# Mutating a helical minibinder against ribosomal protein uL18

The starting design was a 73-residue minibinder with two helices laid across the β-sheet of its target, the large ribosomal subunit protein uL18 from Pseudomonadota. All structures and effects on binding described here are a model's plausible guesses, and none was measured.

Target sequence: MGKKTDRLRRAKKTRARIKKLGTDRLCVHKTSKHVYAQVISSNCSTVIACASSLDKEIRDKVKYTGNIEAAIVVGEILAKRAKKAGVKKVAFDRSGFKFHGRIQALANAARENGIEF

Starting binder: SELDRVNRRFLRALDRVRRITRRLDRVARRIAREGASRALRARRRRLERLLDRAERRAARIFQRIIELLDAAQ

Folding the sequences together gives this model.
């Protein structure tokens, strides 16, 4: 059995376990200029809420899109949108980034605004 | 679904941004070792333009995701 097939099988098994736990995911990504956050449904693996430093609502509140201040605002807005979509509890998925800097700021802001993880 | 397809496009666009960023980092390290020759400066400028375009594309796709979520409400 080839490496690609084994990797895909393991990924499917892991995803099935997460789905069985019934927990939505808060996935975060960053680039040099922006930070992005998405809540992914545990049921159908689709995006159900998202926010980024590119949003007009957020760009109007910050001078720079790639700093800690922007990440805090993104976390606040994501929490608002996630709660509106009926999401309260998530598993945090930092997408391989270290939990510090902008990623930590976003996560802390989301938690402070009512998202449990 | 359309949302799933668009989100996969977004993630691929982010991967491209990261690849270009790594290429710029390699050029920056070479400049630190060897100095900023005309050729290295030109390469850096080209990669900076590519990065800007890649970032804008990722942003447009993310905005499409927002629009799809709003329409579903």
């Amino acid at each position: 059995m080839g490496k690609k097939t084994d990797r895909l099988r393991r990924a499917k098994k892991t995803r099935a376990r997460i789905k069985k736990l019934g927990t939505d995911r808060l996935c975060v990504h960053k680039t040099s200029k922006h930070v992005y956050a998405q809540v992914i449904s545990s049921n159908c693996s689709t995006v159900i809420a998202c926010a980024s430093s590119l949003d007009k609502e957020i760009r109007d509140k910050v001078k720079y899109t790639g700093n800690i201040e922007a990440a805090i605002v993104v976390g606040e807005i994501l929490a608002k949108r996630a709660k509106k979509a009926g999401v309260k509890k998530v598993a945090f998925d930092r997408s391989g980034f270290k939990f510090h800097g902008r990623i930590q700021a976003l996560a802390n802001a989301a938690r402070e605004n009512g998202i449990e993880f | 679904s359309e949302l799933d397809r668009v989100n996969r496009r977004f993630l691929r666009a982010l991967d491209r941004v990261r690849r270009i960023t790594r290429r710029l980092d390699r050029v920056a390290r070479r400049i630190a070792r060897e100095g900023a020759s005309r050729a290295l400066r030109a390469r850096r400028r080209r990669l900076e333009r590519l990065l800007d375009r890649a970032e804008r594309r990722a942003a447009r796709i993310f905005q499409r995701i927002i629009e799809l979520l709003d329409a579903a409400q």

On the binder's first helix, L3 and N7 rested against target V47, and N7 hydrogen-bonded to target Q38. Binder F10 and L14 met target Y36, while L14, V17 and R18 reached target H29, T31 and F97, respectively.

On the second helix, D52 formed a salt bridge with target K33, E55 hydrogen-bonded to target T31, and A59 touched target L54. Binder F62 spread over target Y36, Q38 and C50 through S52, and L69 covered target V47 through C50. Each new design was made from the best one so far, called the template.

## A58F

A58F, placed in the starting design, was predicted to favor binding. The alanine on the second helix had only grazed target Y36, whereas the phenylalanine lay against both Y36 and L54 of the target. Its ring probably filled a nonpolar space that a methyl group left open.

The binder also shifted. Its N7 traded the hydrogen bond to target Q38 for one to the backbone of target V47 and picked up target T46. Binder F10 left target Y36 for V47, and binder L14 lost target H29. This design became the template.

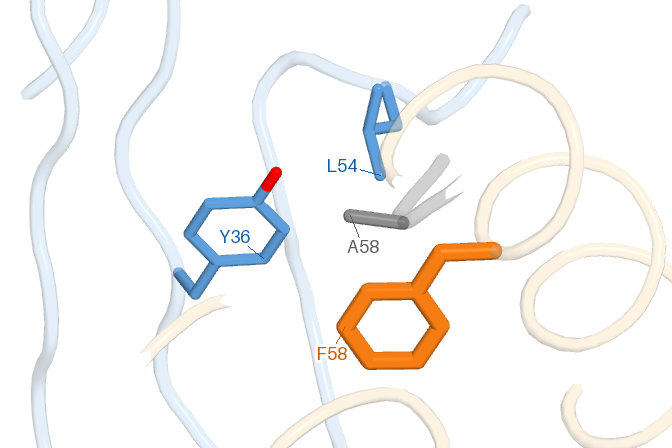
A58F beside target Y36 and L54, with the old side chain in gray, the new one in orange and target residues in blue. In every panel, a dashed line is a polar contact in that particular model; the text counts only contacts that most of the models share.

## F58R

Predicted affinity for the F58R variant went down sharply. The phenylalanine had rested on target Y36 and L54, but with arginine the binder could not be placed reliably, leaving no new contacts to inspect. A positive charge may be hard to accommodate against these largely nonpolar side chains. The template kept F58.

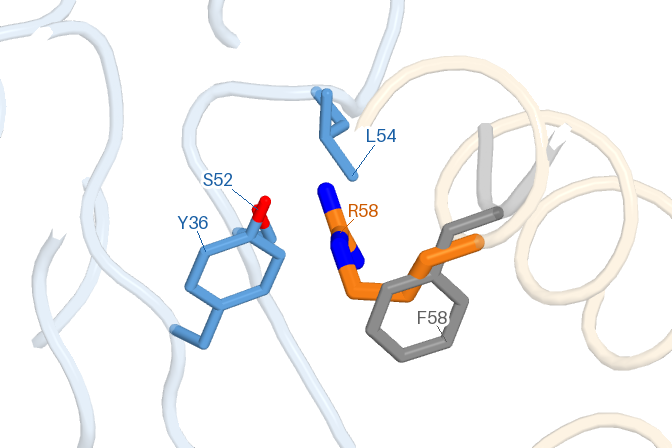
F58R laid onto the earlier design's pose, with target Y36, S52 and L54.

## L14W

The L14W variant gained predicted affinity. In the template, this first-helix leucine leaned only on target Q38. Tryptophan extended across neighboring target strands, touching C27, V28 and H29 on one and Y36, A37 and Q38 on the other. The broad, flat indole seems well suited to covering this stretch of sheet, and W14 was carried forward.

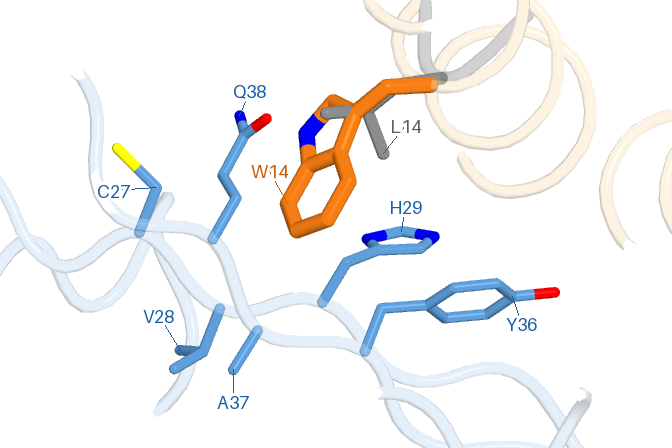
L14W with target C27, V28, H29, Y36, A37 and Q38.

## F10Y

With F10Y, the binder was expected to grip the target about as well as before. Tyrosine kept the phenylalanine's contacts with target Q38, V47 and C50 and added a hydrogen bond to Q38, while binder F62 lost touch with target Y36. An interface hydrogen bond replaces bonds to water, which may be why it brought no net gain. F10 stayed.

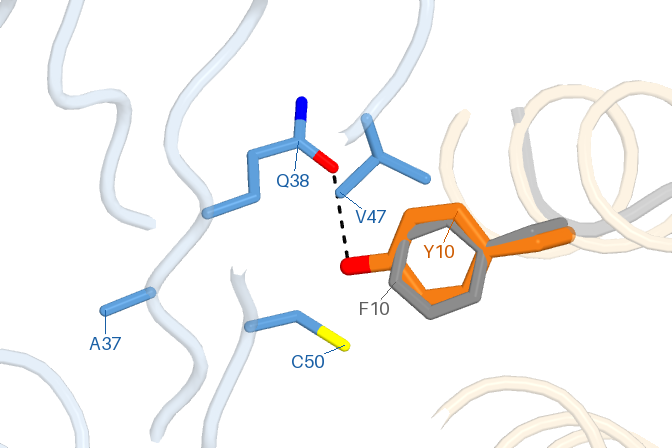
F10Y with target A37, Q38, V47 and C50.

## L69M

The prediction placed L69M below the template. Near the end of the second helix, leucine had sat against target I48. Methionine reached both I48 and V47 of the target, but binder I65 lost its own contact with V47. That trade, or the cost of holding a more flexible side chain still, may explain the decline. Leucine was retained.

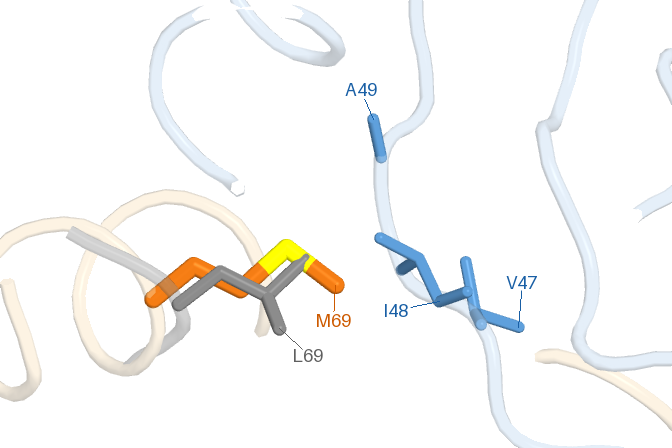
L69M with target V47, I48 and A49.

## V17Y

Modelled binding dropped steeply with V17Y. The valine on the first helix had touched target Y36, whereas tyrosine met target T31 and the whole binder moved. Binder N7 lost target T46 and its backbone hydrogen bond to target V47, bonding to target Q38 instead. Binder F10 left target V47 for H29, and binder L3 picked up V47.

The ring was probably too bulky to fit without displacing the helix. The template was unchanged.

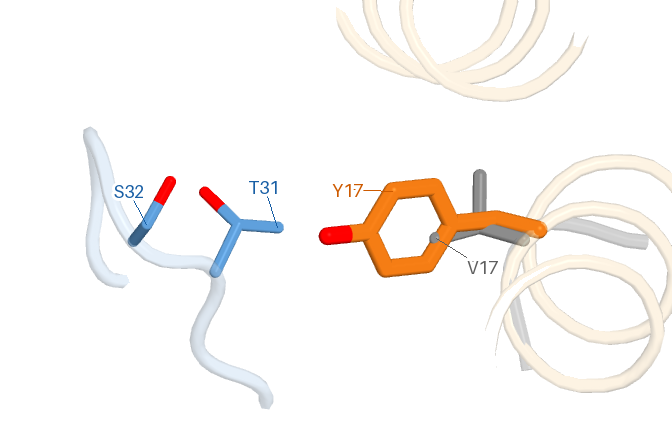
V17Y with target T31 and S32, the old binder laid onto the new pose.

## V17I/A59G/F62S

Together, V17I/A59G/F62S appeared favorable to predicted binding. Isoleucine preserved the valine's contact with target Y36. Glycine at 59 only brushed target L54, where alanine had been in steady contact. Serine at 62 gave up the ring's contacts with target Y36, C50, A51 and S52, and scarcely reached target D55. Elsewhere, binder I66 gained target C50 and binder F58 lost target L54.

These contacts, mostly losses, do not explain the gain, and no single mutation can take the credit. All three entered the template.

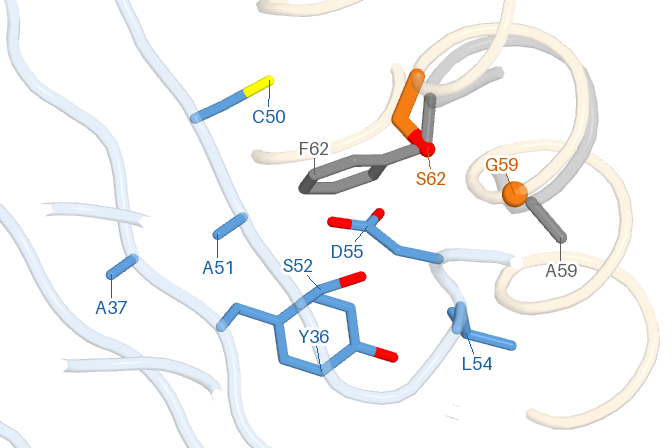
F62S and A59G with target Y36, A37, C50, A51, S52, L54 and D55.

## F58Q

Predicted affinity went down for F58Q. Phenylalanine had still been resting on target Y36, and glutamine made only glancing contact with it. As with arginine earlier, a flexible polar side chain seemed a poor substitute for a ring beside that tyrosine. F58 remained.

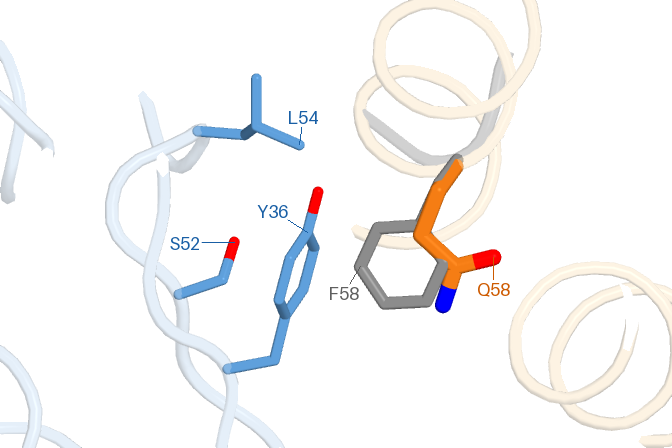
F58Q with target Y36, S52 and L54.

## L50R

The L50R variant kept its computed affinity. Neither leucine nor arginine at this second-helix position made lasting contact with the target, which probably explains why adding a charge mattered so little. The mutation was not adopted.

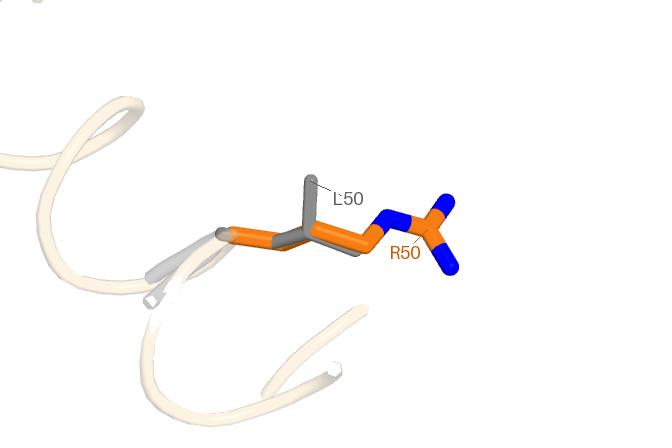
L50R, with no target residue close enough to be drawn.

## F10Y/L51Q/F58E

With F10Y/L51Q/F58E, the binder was predicted to hold the target less well. Y10 again hydrogen-bonded to target Q38 and stayed against target V47 and C50. Q51 touched target T31 as leucine had, and E58 remained in contact with target Y36.

F58E is a reasonable suspect, since other polar replacements there had fared poorly and F10Y alone had been neutral in an earlier template. Still, this design could not separate the mutations' effects. None was kept.

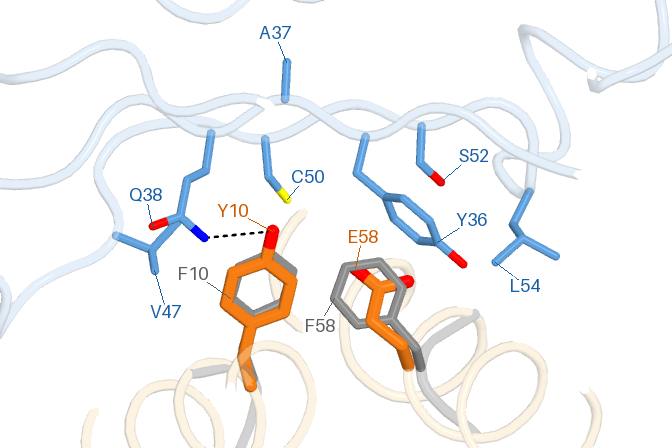
F10Y and F58E with target Y36, A37, Q38, V47, C50, S52 and L54.

## D70E

The calculation put D70E level with the template. Aspartate, late in the second helix, had formed a salt bridge with target K84, while the longer glutamate found no stable partner. The bridge apparently contributed little, as is common for charge pairs exposed to water. The template retained D70.

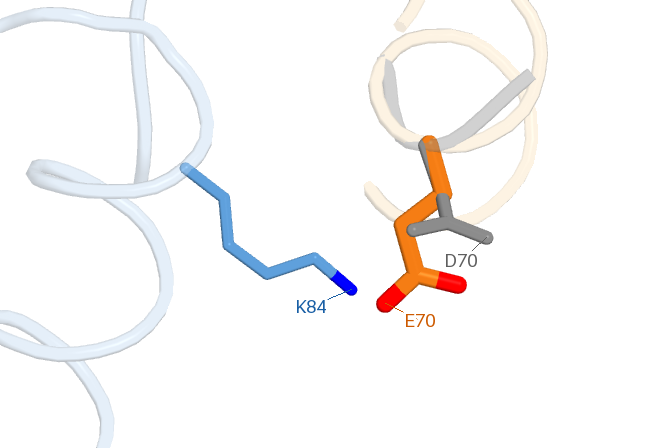
D70E with target K84.

## Q73L

Expected binding stayed level with Q73L. The binder's last residue had lain against K84 and A85 on a target helix, and leucine kept only the K84 contact. Chain ends are often mobile, so a more hydrophobic side chain may have had little to gain here. Q73 stayed.

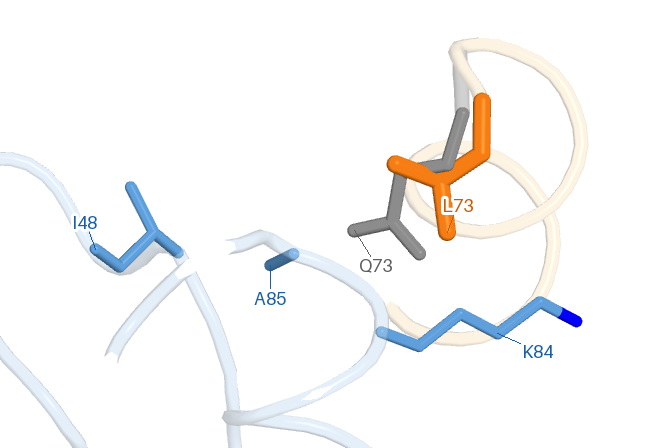
Q73L with target I48, K84 and A85.

## L11R/T21K/E55R

In the template, L11R/T21K/E55R was predicted to be strongly unfavorable to binding. Binder L11 had only skimmed target Q38, I40, S45 and T46, but T21 had hydrogen-bonded to target H29. Binder E55 had hydrogen-bonded to target T31 and Y36 while also lying against target H34. No trustworthy pose emerged for the variant.

Disrupting those hydrogen bonds could account for the result, as could adding so much positive charge against an already basic protein. The individual effects were not isolated, and the template stood.

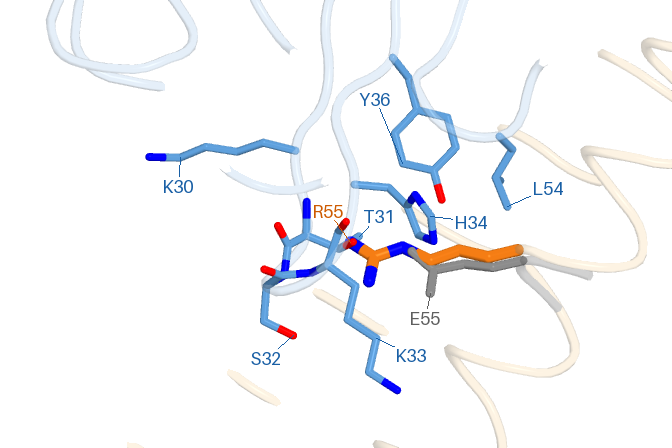
E55R laid onto the earlier design's pose, with target K30 through H34, Y36 and L54.

## R43E

Predicted affinity stayed the same for R43E. This second-helix position had no persistent contact with the target before or after the mutation, so the reversed charge was probably too far away to matter. It was not carried forward.

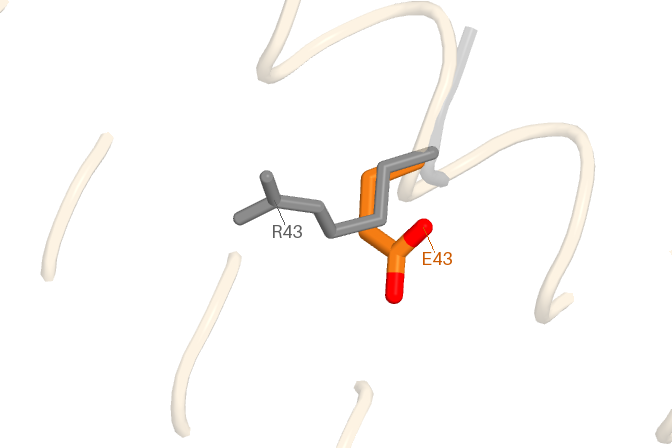
R43E, with no target residue near enough to be shown.

## N7I

The N7I variant lost modelled affinity. Asparagine had nestled against the target loop at T46 and V47, hydrogen-bonding to the V47 backbone. Isoleucine, whose side chain cannot make that bond, touched only target T46. Farther along the helix, binder W14 lost target C27, V28 and A37, which suggests that the asparagine helped keep the tryptophan seated. N7 was retained.

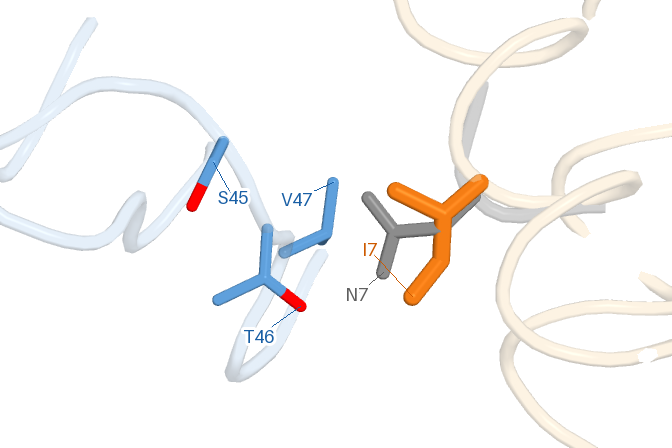
N7I with target S45, T46 and V47.

## D52F

With D52F, the binder's predicted grip was about the same. The aspartate on the second helix had formed a salt bridge with target K33, and phenylalanine made no consistent contact in its place. Like the bridge to target K84, this one seemed dispensable. The template was left as it was.

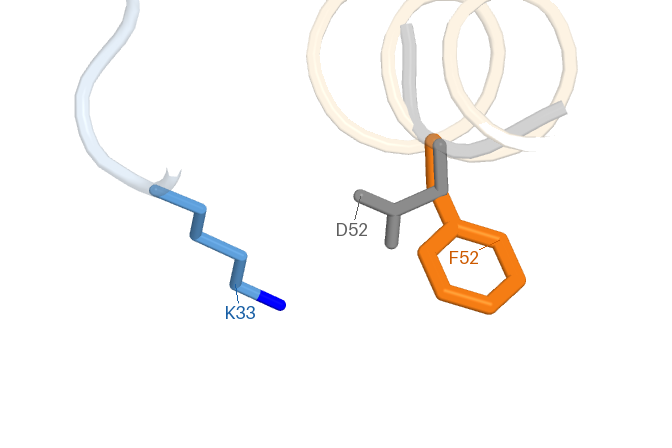
D52F with target K33.

## The final design

The best design carried L14W/V17I/A58F/A59G/F62S. It was predicted to bind far better than the starting design, and its interface was modelled with confidence.

Final binder: SELDRVNRRFLRAWDRIRRITRRLDRVARRIAREGASRALRARRRRLERLLDRAERRFGRISQRIIELLDAAQ

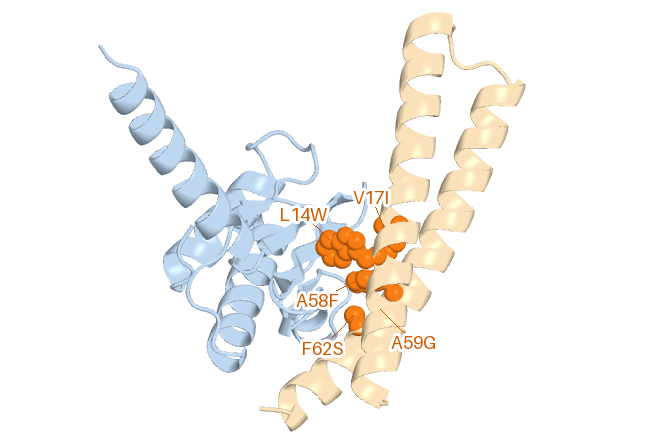
The final complex, with the target in pale blue, the binder in pale orange and side chains that differ from the start as orange spheres.

## What this target wants from a binder

The predictions favor aromatic side chains at particular places on the target's sheet: tryptophan at binder position 14, spanning the strands that carry target H29 and Y36, and phenylalanine at 58, against target Y36. Position 10 accepted phenylalanine or tyrosine. Bulk did not help everywhere, however. Position 17 suited valine or isoleucine, leucine did better than methionine at 69, and small residues at 59 and 62 worked in combination with I17.

Around this core, the predictions favor asparagine at binder position 7, bonded to the backbone of target V47. They also support keeping binder T21 against target H29 and binder E55 against target T31 and Y36, although those positions were changed only as part of a group. The salt bridges from binder D52 and D70 could each be lost, and the mutations at 43, 50 and 73 made little difference.

The changes to avoid, by these predictions, are a polar or charged residue at 58, a large ring at 17, a side chain at 7 that cannot hydrogen-bond, and positive charges introduced together at 11, 21 and 55.